The target is a RelE family toxin from an Abiotrophia toxin-antitoxin system: MTYSYEFTQKAEEDLEVILDYLTKELKNQQAAKKFLDALHECLKNLLVFPESGERVRNPYLPALGIRRKIIGHYIIYYAPYPKERKLRIIRLGHGLQDQAHLFMDLKSH

Starting nanobody, numbered sequentially rather than by an antibody scheme: QLQLVESGGGLVQAGGSMRLSCAASRNIKGMLAGWHRQAPGKQRELVAKIYYSVIDYADSVKGRFTISRDNTKNTVYLQMNSLKVEDTAVYYCAASARLGLTVYWGQGTQVTVSS

Structure prediction before any mutation:
Amino acid sequence: MTYSYEFTQKAEEDLEVILDYLTKELKNQQAAKKFLDALHECLKNLLVFPESGERVRNPYLPALGIRRKIIGHYIIYYAPYPKERKLRIIRLGHGLQDQAHLFMDLKSH
Amino acid sequence: QLQLVESGGGLVQAGGSMRLSCAASRNIKGMLAGWHRQAPGKQRELVAKIYYSVIDYADSVKGRFTISRDNTKNTVYLQMNSLKVEDTAVYYCAASARLGLTVYWGQGTQVTVSS
């Protein structure tokens, strides 16, 4: 059985910010399409190999088991839930962003 | 469950303009939305698709058609300018999620372009 995936609300907001930057500020639809193609390929591979991403230390929510994958200049952060056969896409960030700041909002549950 | 309802079709002269609307029964912001068309005796073909701000068009309609969406109204639009007789078809709204695994279709709206 394959996994399914879901985006958190924050991850959806991250995705929209990235796509708006590429399409609206850079006015580069081709870069946005290439990023989406890479993201969809990454997600497809993660649905087959959910624990293939690099583990990320998360001092705020260590029980989540957050992992990451690099997609060009961006990083997808996700958590696998094997019992539910789900990937939860937690955040999308730029490759040079401070990971601690990306995860602080999750703690405010 | 998602329901899609198209409106705005009808009869128009070649060179004219028409705007199609697709009302969704719920928020579809995170879904790939689009317009397809099917002329008599032909297979259904993609016309335009939109995912967040990323837009793609069939070559036959580039520069003439514009897809847009209003997420506050759960509505997707297709503005069709410089219409040609070969644009005559039933136009279907579509929305899909999760790598396109589930596709929802509207019932379609007829567009007829007369010379």

All structures and effects on binding described here were predicted by computation, and none was measured.

Trial 1 made the substitution V54S in the binder's CDR2, where valine rested against L19, K33 and L36 of the target. The variant scored far below the starting design, which remained the parent, meaning the best design so far and the basis for the next trial. No reliable bound arrangement emerged, so there were no new contacts to inspect. A small, polar serine was probably a poor partner for two leucines and the aliphatic stem of a lysine.

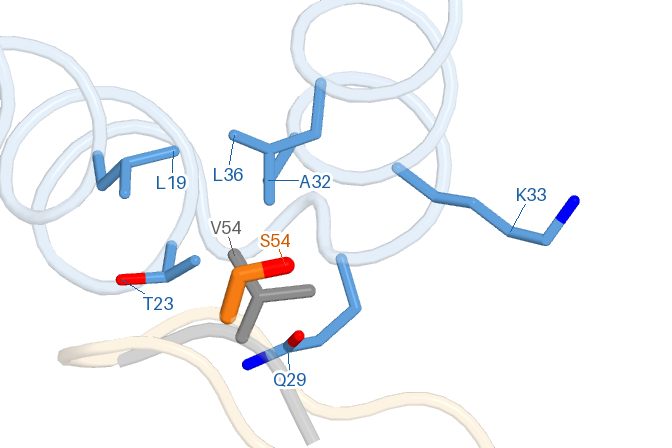
V54S near target L19, K33 and L36, with the old side chain in gray, the new one in orange and target residues in blue. Here and below, any dashes link polar atoms that lie close in one sampled model; the text follows the consensus of the predictions, so the two can differ.

Trial 2 tested Y52N, replacing a CDR2 tyrosine that lay across the target's helical residues L15, E16 and L19. This also scored far below the parent, and the nanobody could not be placed on the target with confidence. Asparagine is much shorter and more polar, and presumably could not cover the same stretch of helix.

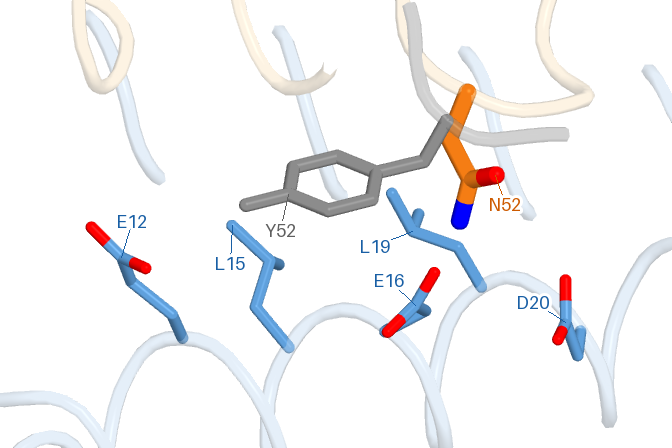
Y52N beside target L15, E16 and L19.

In trial 3, R98L changed a CDR3 arginine that only grazed target S4 and Y5. It scored above the parent and was carried forward. The leucine settled against target L39, while its backbone formed a hydrogen bond with target Y5. A nonpolar side chain likely suited this spot because it could tuck against the target without the cost of burying a charge.

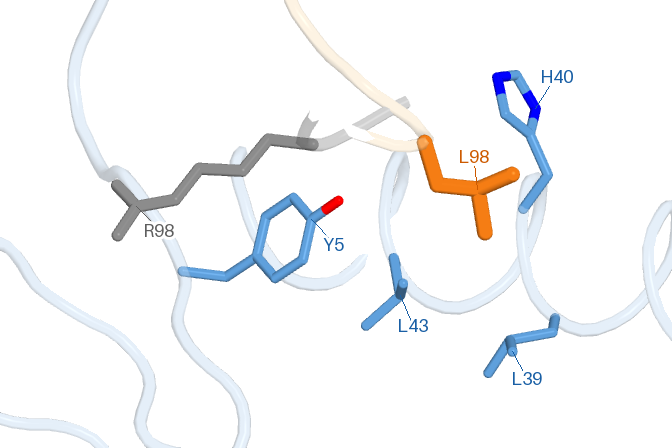
R98L near target Y5, L39, H40 and L43, with the old binder superimposed on the new pose.

Trial 4 introduced S53T in CDR2. The serine sat against target T23 and hydrogen-bonded to D20, T23 and the backbone of L19, while its own backbone bonded to target Q29. Threonine scored below the parent. All of those interactions persisted, so the contacts did not explain the drop, although a branch so close to the backbone may have been awkward in this polar niche.

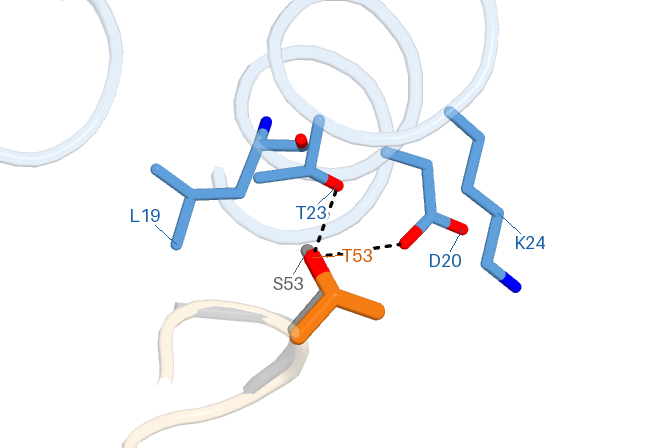
S53T among target L19, D20, T23 and K24.

Trial 5 moved to CDR1 with K29N, at a lysine that formed a salt bridge with target E16. The resulting design scored below the parent. Asparagine made no lasting contact with the target, which suggested that the lysine's reach and positive charge had been useful opposite the glutamate.

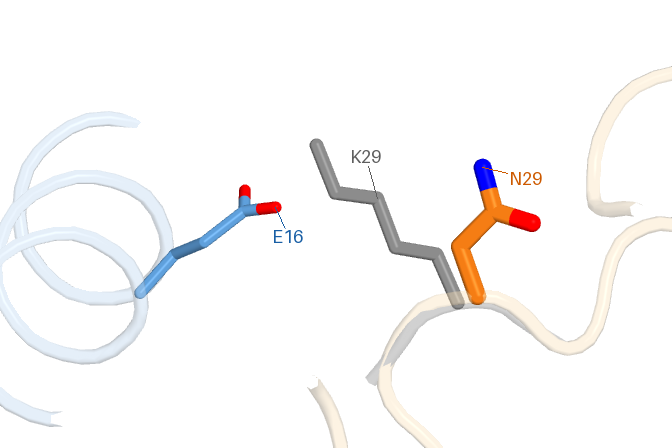
K29N opposite target E16.

With Y52M, trial 6 put a flexible, nonpolar chain in place of the binder tyrosine covering target L15, E16 and L19. It scored below the parent. Methionine touched the same three residues, so merely reaching them was apparently not enough. A rigid ring may have offered a broader surface while giving up less freedom of movement.

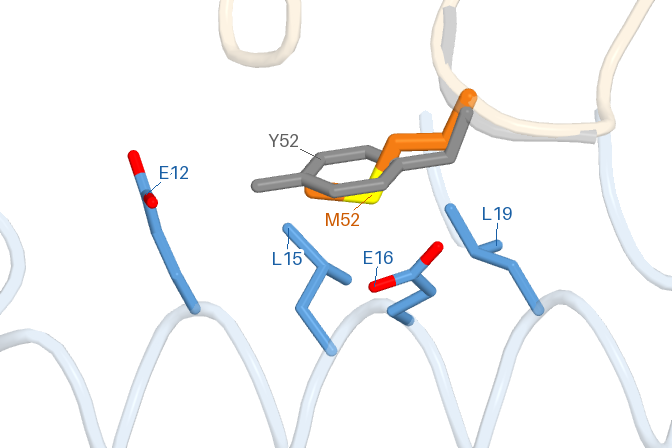
Y52M alongside target E12, L15, E16 and L19.

Trial 7 tested L101Y at a CDR3 leucine that had no consistent contact with the target. The variant scored about level with the parent, and leucine stayed. Tyrosine just brushed target L47, probably too lightly for its extra surface to matter.

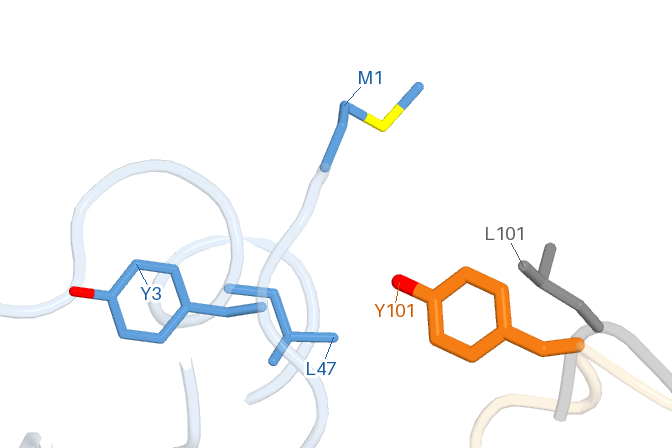
L101Y near target M1, Y3 and L47.

Trial 8, V54I, added a single carbon to the binder valine lodged against target L19, K33 and L36. The design scored far below the parent. Isoleucine kept those neighbors and reached target A32, and binder L98 gained a contact with target L36, so the contacts alone gave no reason for the fall. Taken with V54S, the result suggested a closely fitted site where nonpolar character and size both mattered.

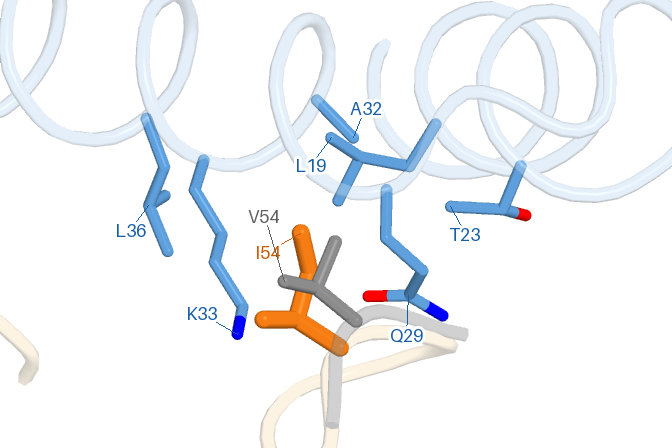
V54I surrounded by target L19, A32, K33 and L36.

In trial 9, D56N swapped acid for amide at a CDR2 aspartate that leaned on target K33 and formed a salt bridge with it. The score was essentially unchanged, and the parent was retained. Asparagine still lay against the lysine, but without the salt bridge. That charge pair seemed to contribute little, as can happen when water competes for both partners.

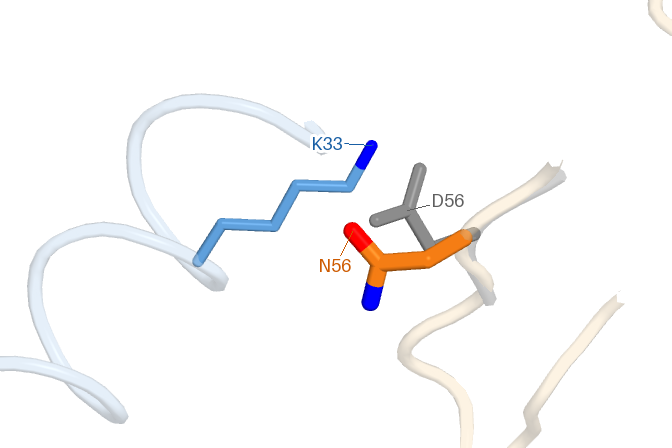
D56N next to target K33.

Trial 10 made L98V in CDR3, where leucine touched target L39 and bonded through its backbone to target Y5. Valine scored below the parent. The backbone hydrogen bond survived, but the side chain now met target H40 instead of L39. It was probably too short to reach the nonpolar surface that leucine had covered.

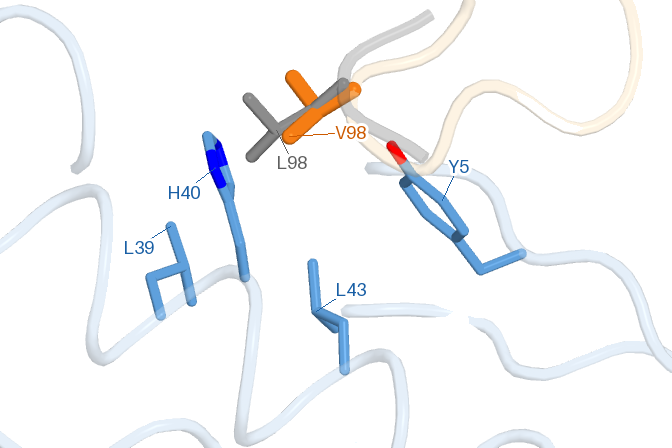
L98V near target Y5, L39, H40 and L43.

Trial 11 replaced the same leucine, with its contacts to target L39 and Y5, by way of L98F. This variant scored above the parent and took its place. The ring spread across target L36, L39, H40 and L43, although the backbone bond to Y5 was no longer seen. The progression from valine through leucine to phenylalanine pointed to a roomy, mostly hydrophobic patch that rewarded fuller coverage.

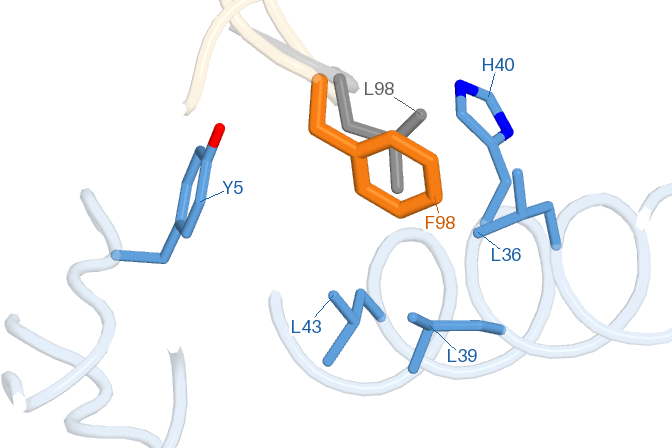
L98F with target Y5, L36, L39, H40 and L43.

Trial 12 tested Y52L at the CDR2 tyrosine lying on target L15, E16 and L19. The substitution scored far below the parent. Leucine retained all three partners, leaving no lost contact to account for the result. Together with methionine, it suggested that hydrophobicity alone was insufficient here, and its forked shape may have fitted the helix surface less well than a flat ring.

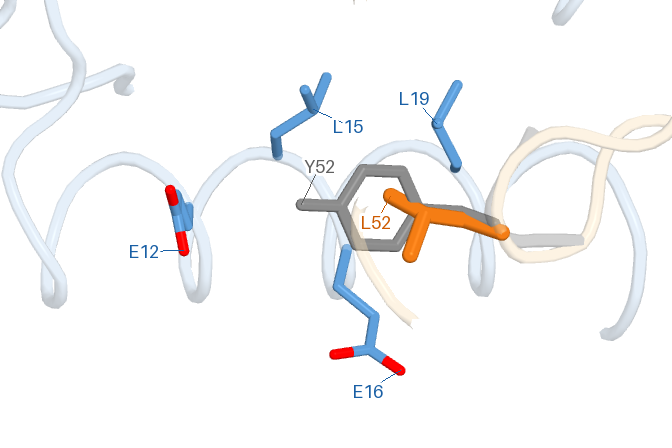
Y52L beside target E12, L15, E16 and L19.

In trial 13, A97D altered a CDR3 alanine that made only glancing contact with target Y5. Scoring above the parent, it became the new parent. Aspartate both hydrogen-bonded to Y5 and pressed against it. Nearby, binder F98 regained the backbone bond to Y5 and reached target F7, while binder L101 also came to rest on Y5. The added polar contact may have helped seat the whole loop against this target strand.

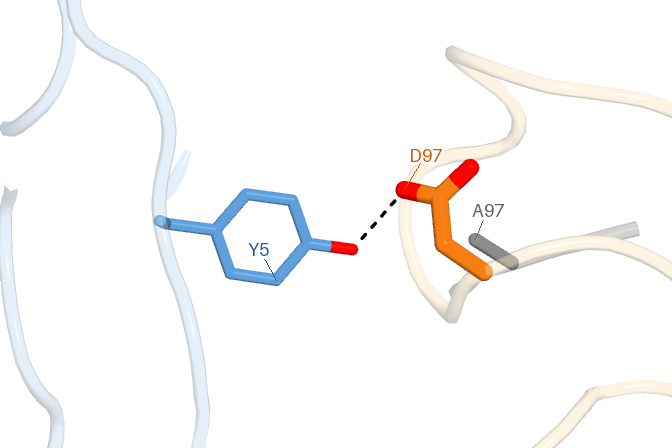
A97D next to target Y5.

Trial 14, Y51F, removed the hydroxyl from a CDR2 tyrosine that by then contacted target L15, L19 and L36. It scored on a par with the parent and was not kept. Phenylalanine met the same leucines, though binder F98 lost its contact with target F7. The ring, rather than the hydroxyl, appeared to do the work at position 51.

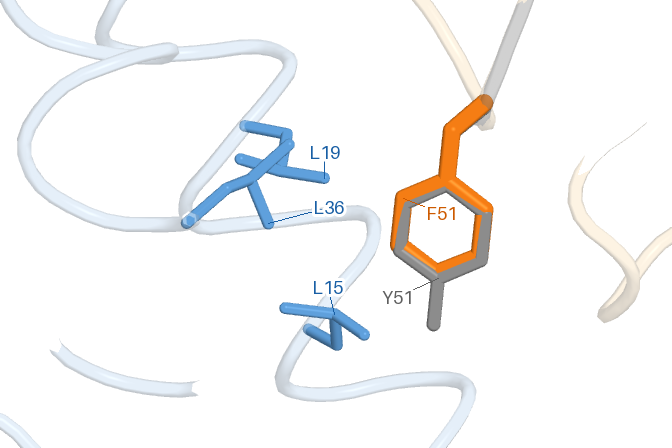
Y51F among target L15, L19 and L36.

Trial 15 introduced Y52H at the binder tyrosine spanning target L15, E16 and L19. The two designs scored about the same, so tyrosine remained. Histidine preserved those contacts, as methionine and leucine had, but it alone among the replacements was aromatic. This supported the idea that a flat ring mattered more here than overall hydrophobicity.

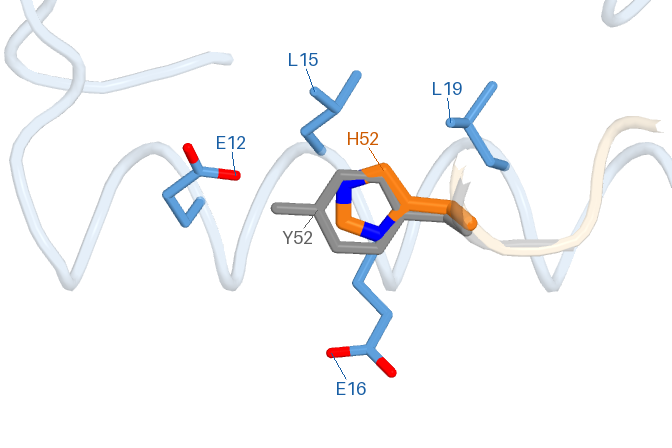
Y52H alongside target E12, L15, E16 and L19.

Trial 16 made I55F at a CDR2 residue whose backbone hydrogen-bonded to target Q29 and K33. It scored neither clearly above nor below the parent, which stayed in place. Both bonds persisted, and the ring added a contact with Q29. A position that worked mainly through its backbone could plausibly accept another side chain with little effect.

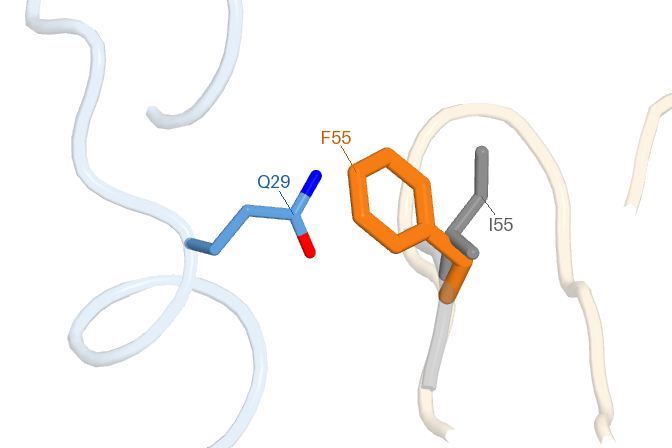
I55F beside target Q29.

Trial 17 tested S53P at the binder serine that hydrogen-bonded to target L19, D20, T23 and Q29. Proline scored far below the parent. It touched L19 and T23 but made none of those bonds. Binder Y52 left target L15, E16 and L19 and bonded to K24 instead, while binder V54 picked up target A32. With no hydroxyl, no backbone NH and restricted geometry, proline likely both dismantled the polar network and distorted the loop.

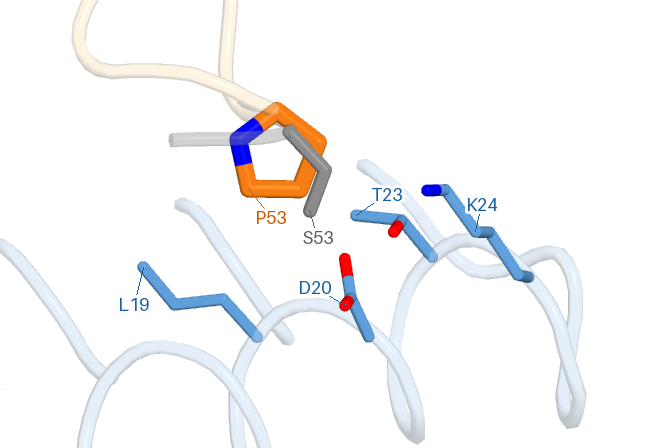
S53P near target L19, D20, T23 and K24.

In trial 18, S53N placed an amide at that same serine, amid its bonds to target L19, D20, T23 and Q29. The variant scored roughly even with the parent and was not adopted. Asparagine lost the bond to the L19 backbone but kept the others, and binder V54 gained a contact with target A32. The site evidently had room for another small hydrogen-bonding residue, perhaps because this one lacked threonine's branch next to the backbone.

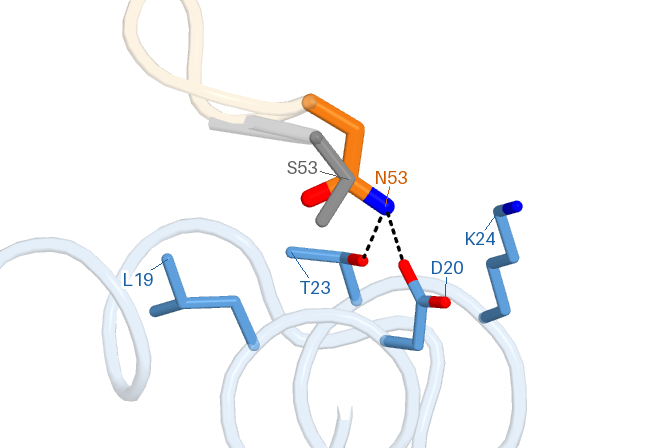
S53N among target L19, D20, T23 and K24.

Trial 19 made L99F in CDR3, where leucine nestled against target Y5, H40 and L43 and bonded to Y5 through its backbone. This scored far below the parent. Phenylalanine kept those contacts and extended to target K44 and L47, but binder D97 no longer pressed against Y5, and binder F98 lost target F7 and L36. The larger ring probably gained its own contacts by pushing its neighbors out of position.

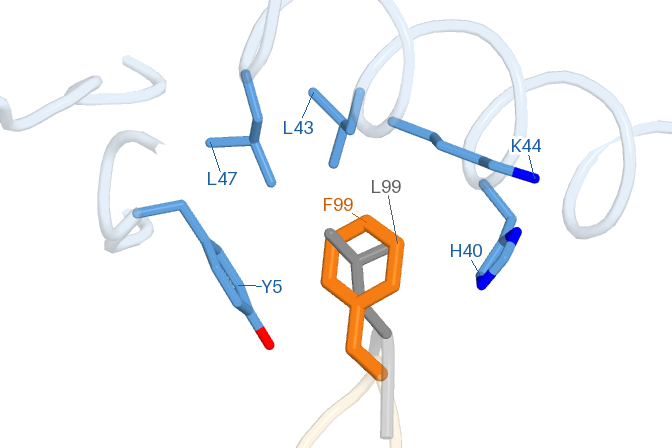
L99F with target Y5, H40, L43, K44 and L47.

The best design overall was the one from trial 13, carrying A97D and R98F relative to the start. It scored far above the starting nanobody, and its interface was predicted with confidence.

Its sequence: QLQLVESGGGLVQAGGSMRLSCAASRNIKGMLAGWHRQAPGKQRELVAKIYYSVIDYADSVKGRFTISRDNTKNTVYLQMNSLKVEDTAVYYCAASDFLGLTVYWGQGTQVTVSS

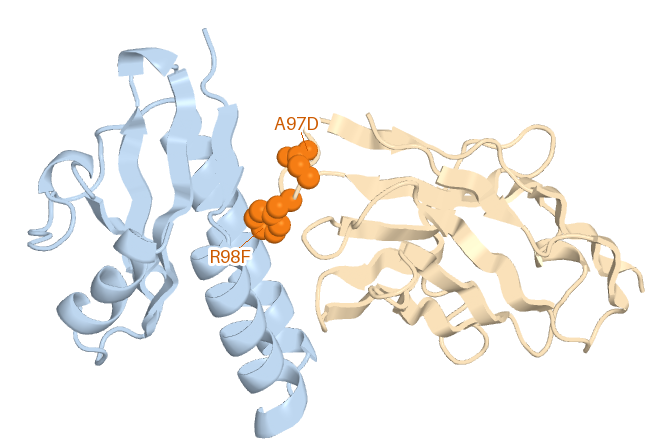
The whole final complex, with the target in pale blue, the binder in pale orange and the side chains changed by A97D and R98F as orange spheres.

Against this target, the predictions favored a binder that covered the leucine-rich helical surface with CDR2 and CDR3 while holding the strand at Y5. In CDR3, that meant a large hydrophobic residue at 98, with phenylalanine the best of those tried, facing target L36, L39, H40 and L43. Beside it, aspartate was preferred to alanine at 97, where it bonded to target Y5, and leucine was strongly preferred to phenylalanine at 99.

In CDR2, the predictions favored an aromatic ring at 52, either tyrosine or histidine, a small hydrogen-bonding serine or asparagine at 53 facing target D20 and T23, and valine at 54. Tyrosine and phenylalanine served about equally at 51. The CDR1 lysine at 29 was worth keeping opposite target E16, whereas the single substitutions tried at binder positions 55, 56 and 101 made little difference.

The changes to avoid for predicted binding were nonaromatic residues at 52, proline or threonine at 53, serine or isoleucine at 54, and extra bulk at 99. Touching more of the target was no guarantee of a better design: larger side chains added contacts at 54, 98 and 99, but only at 98 did they score above the parent.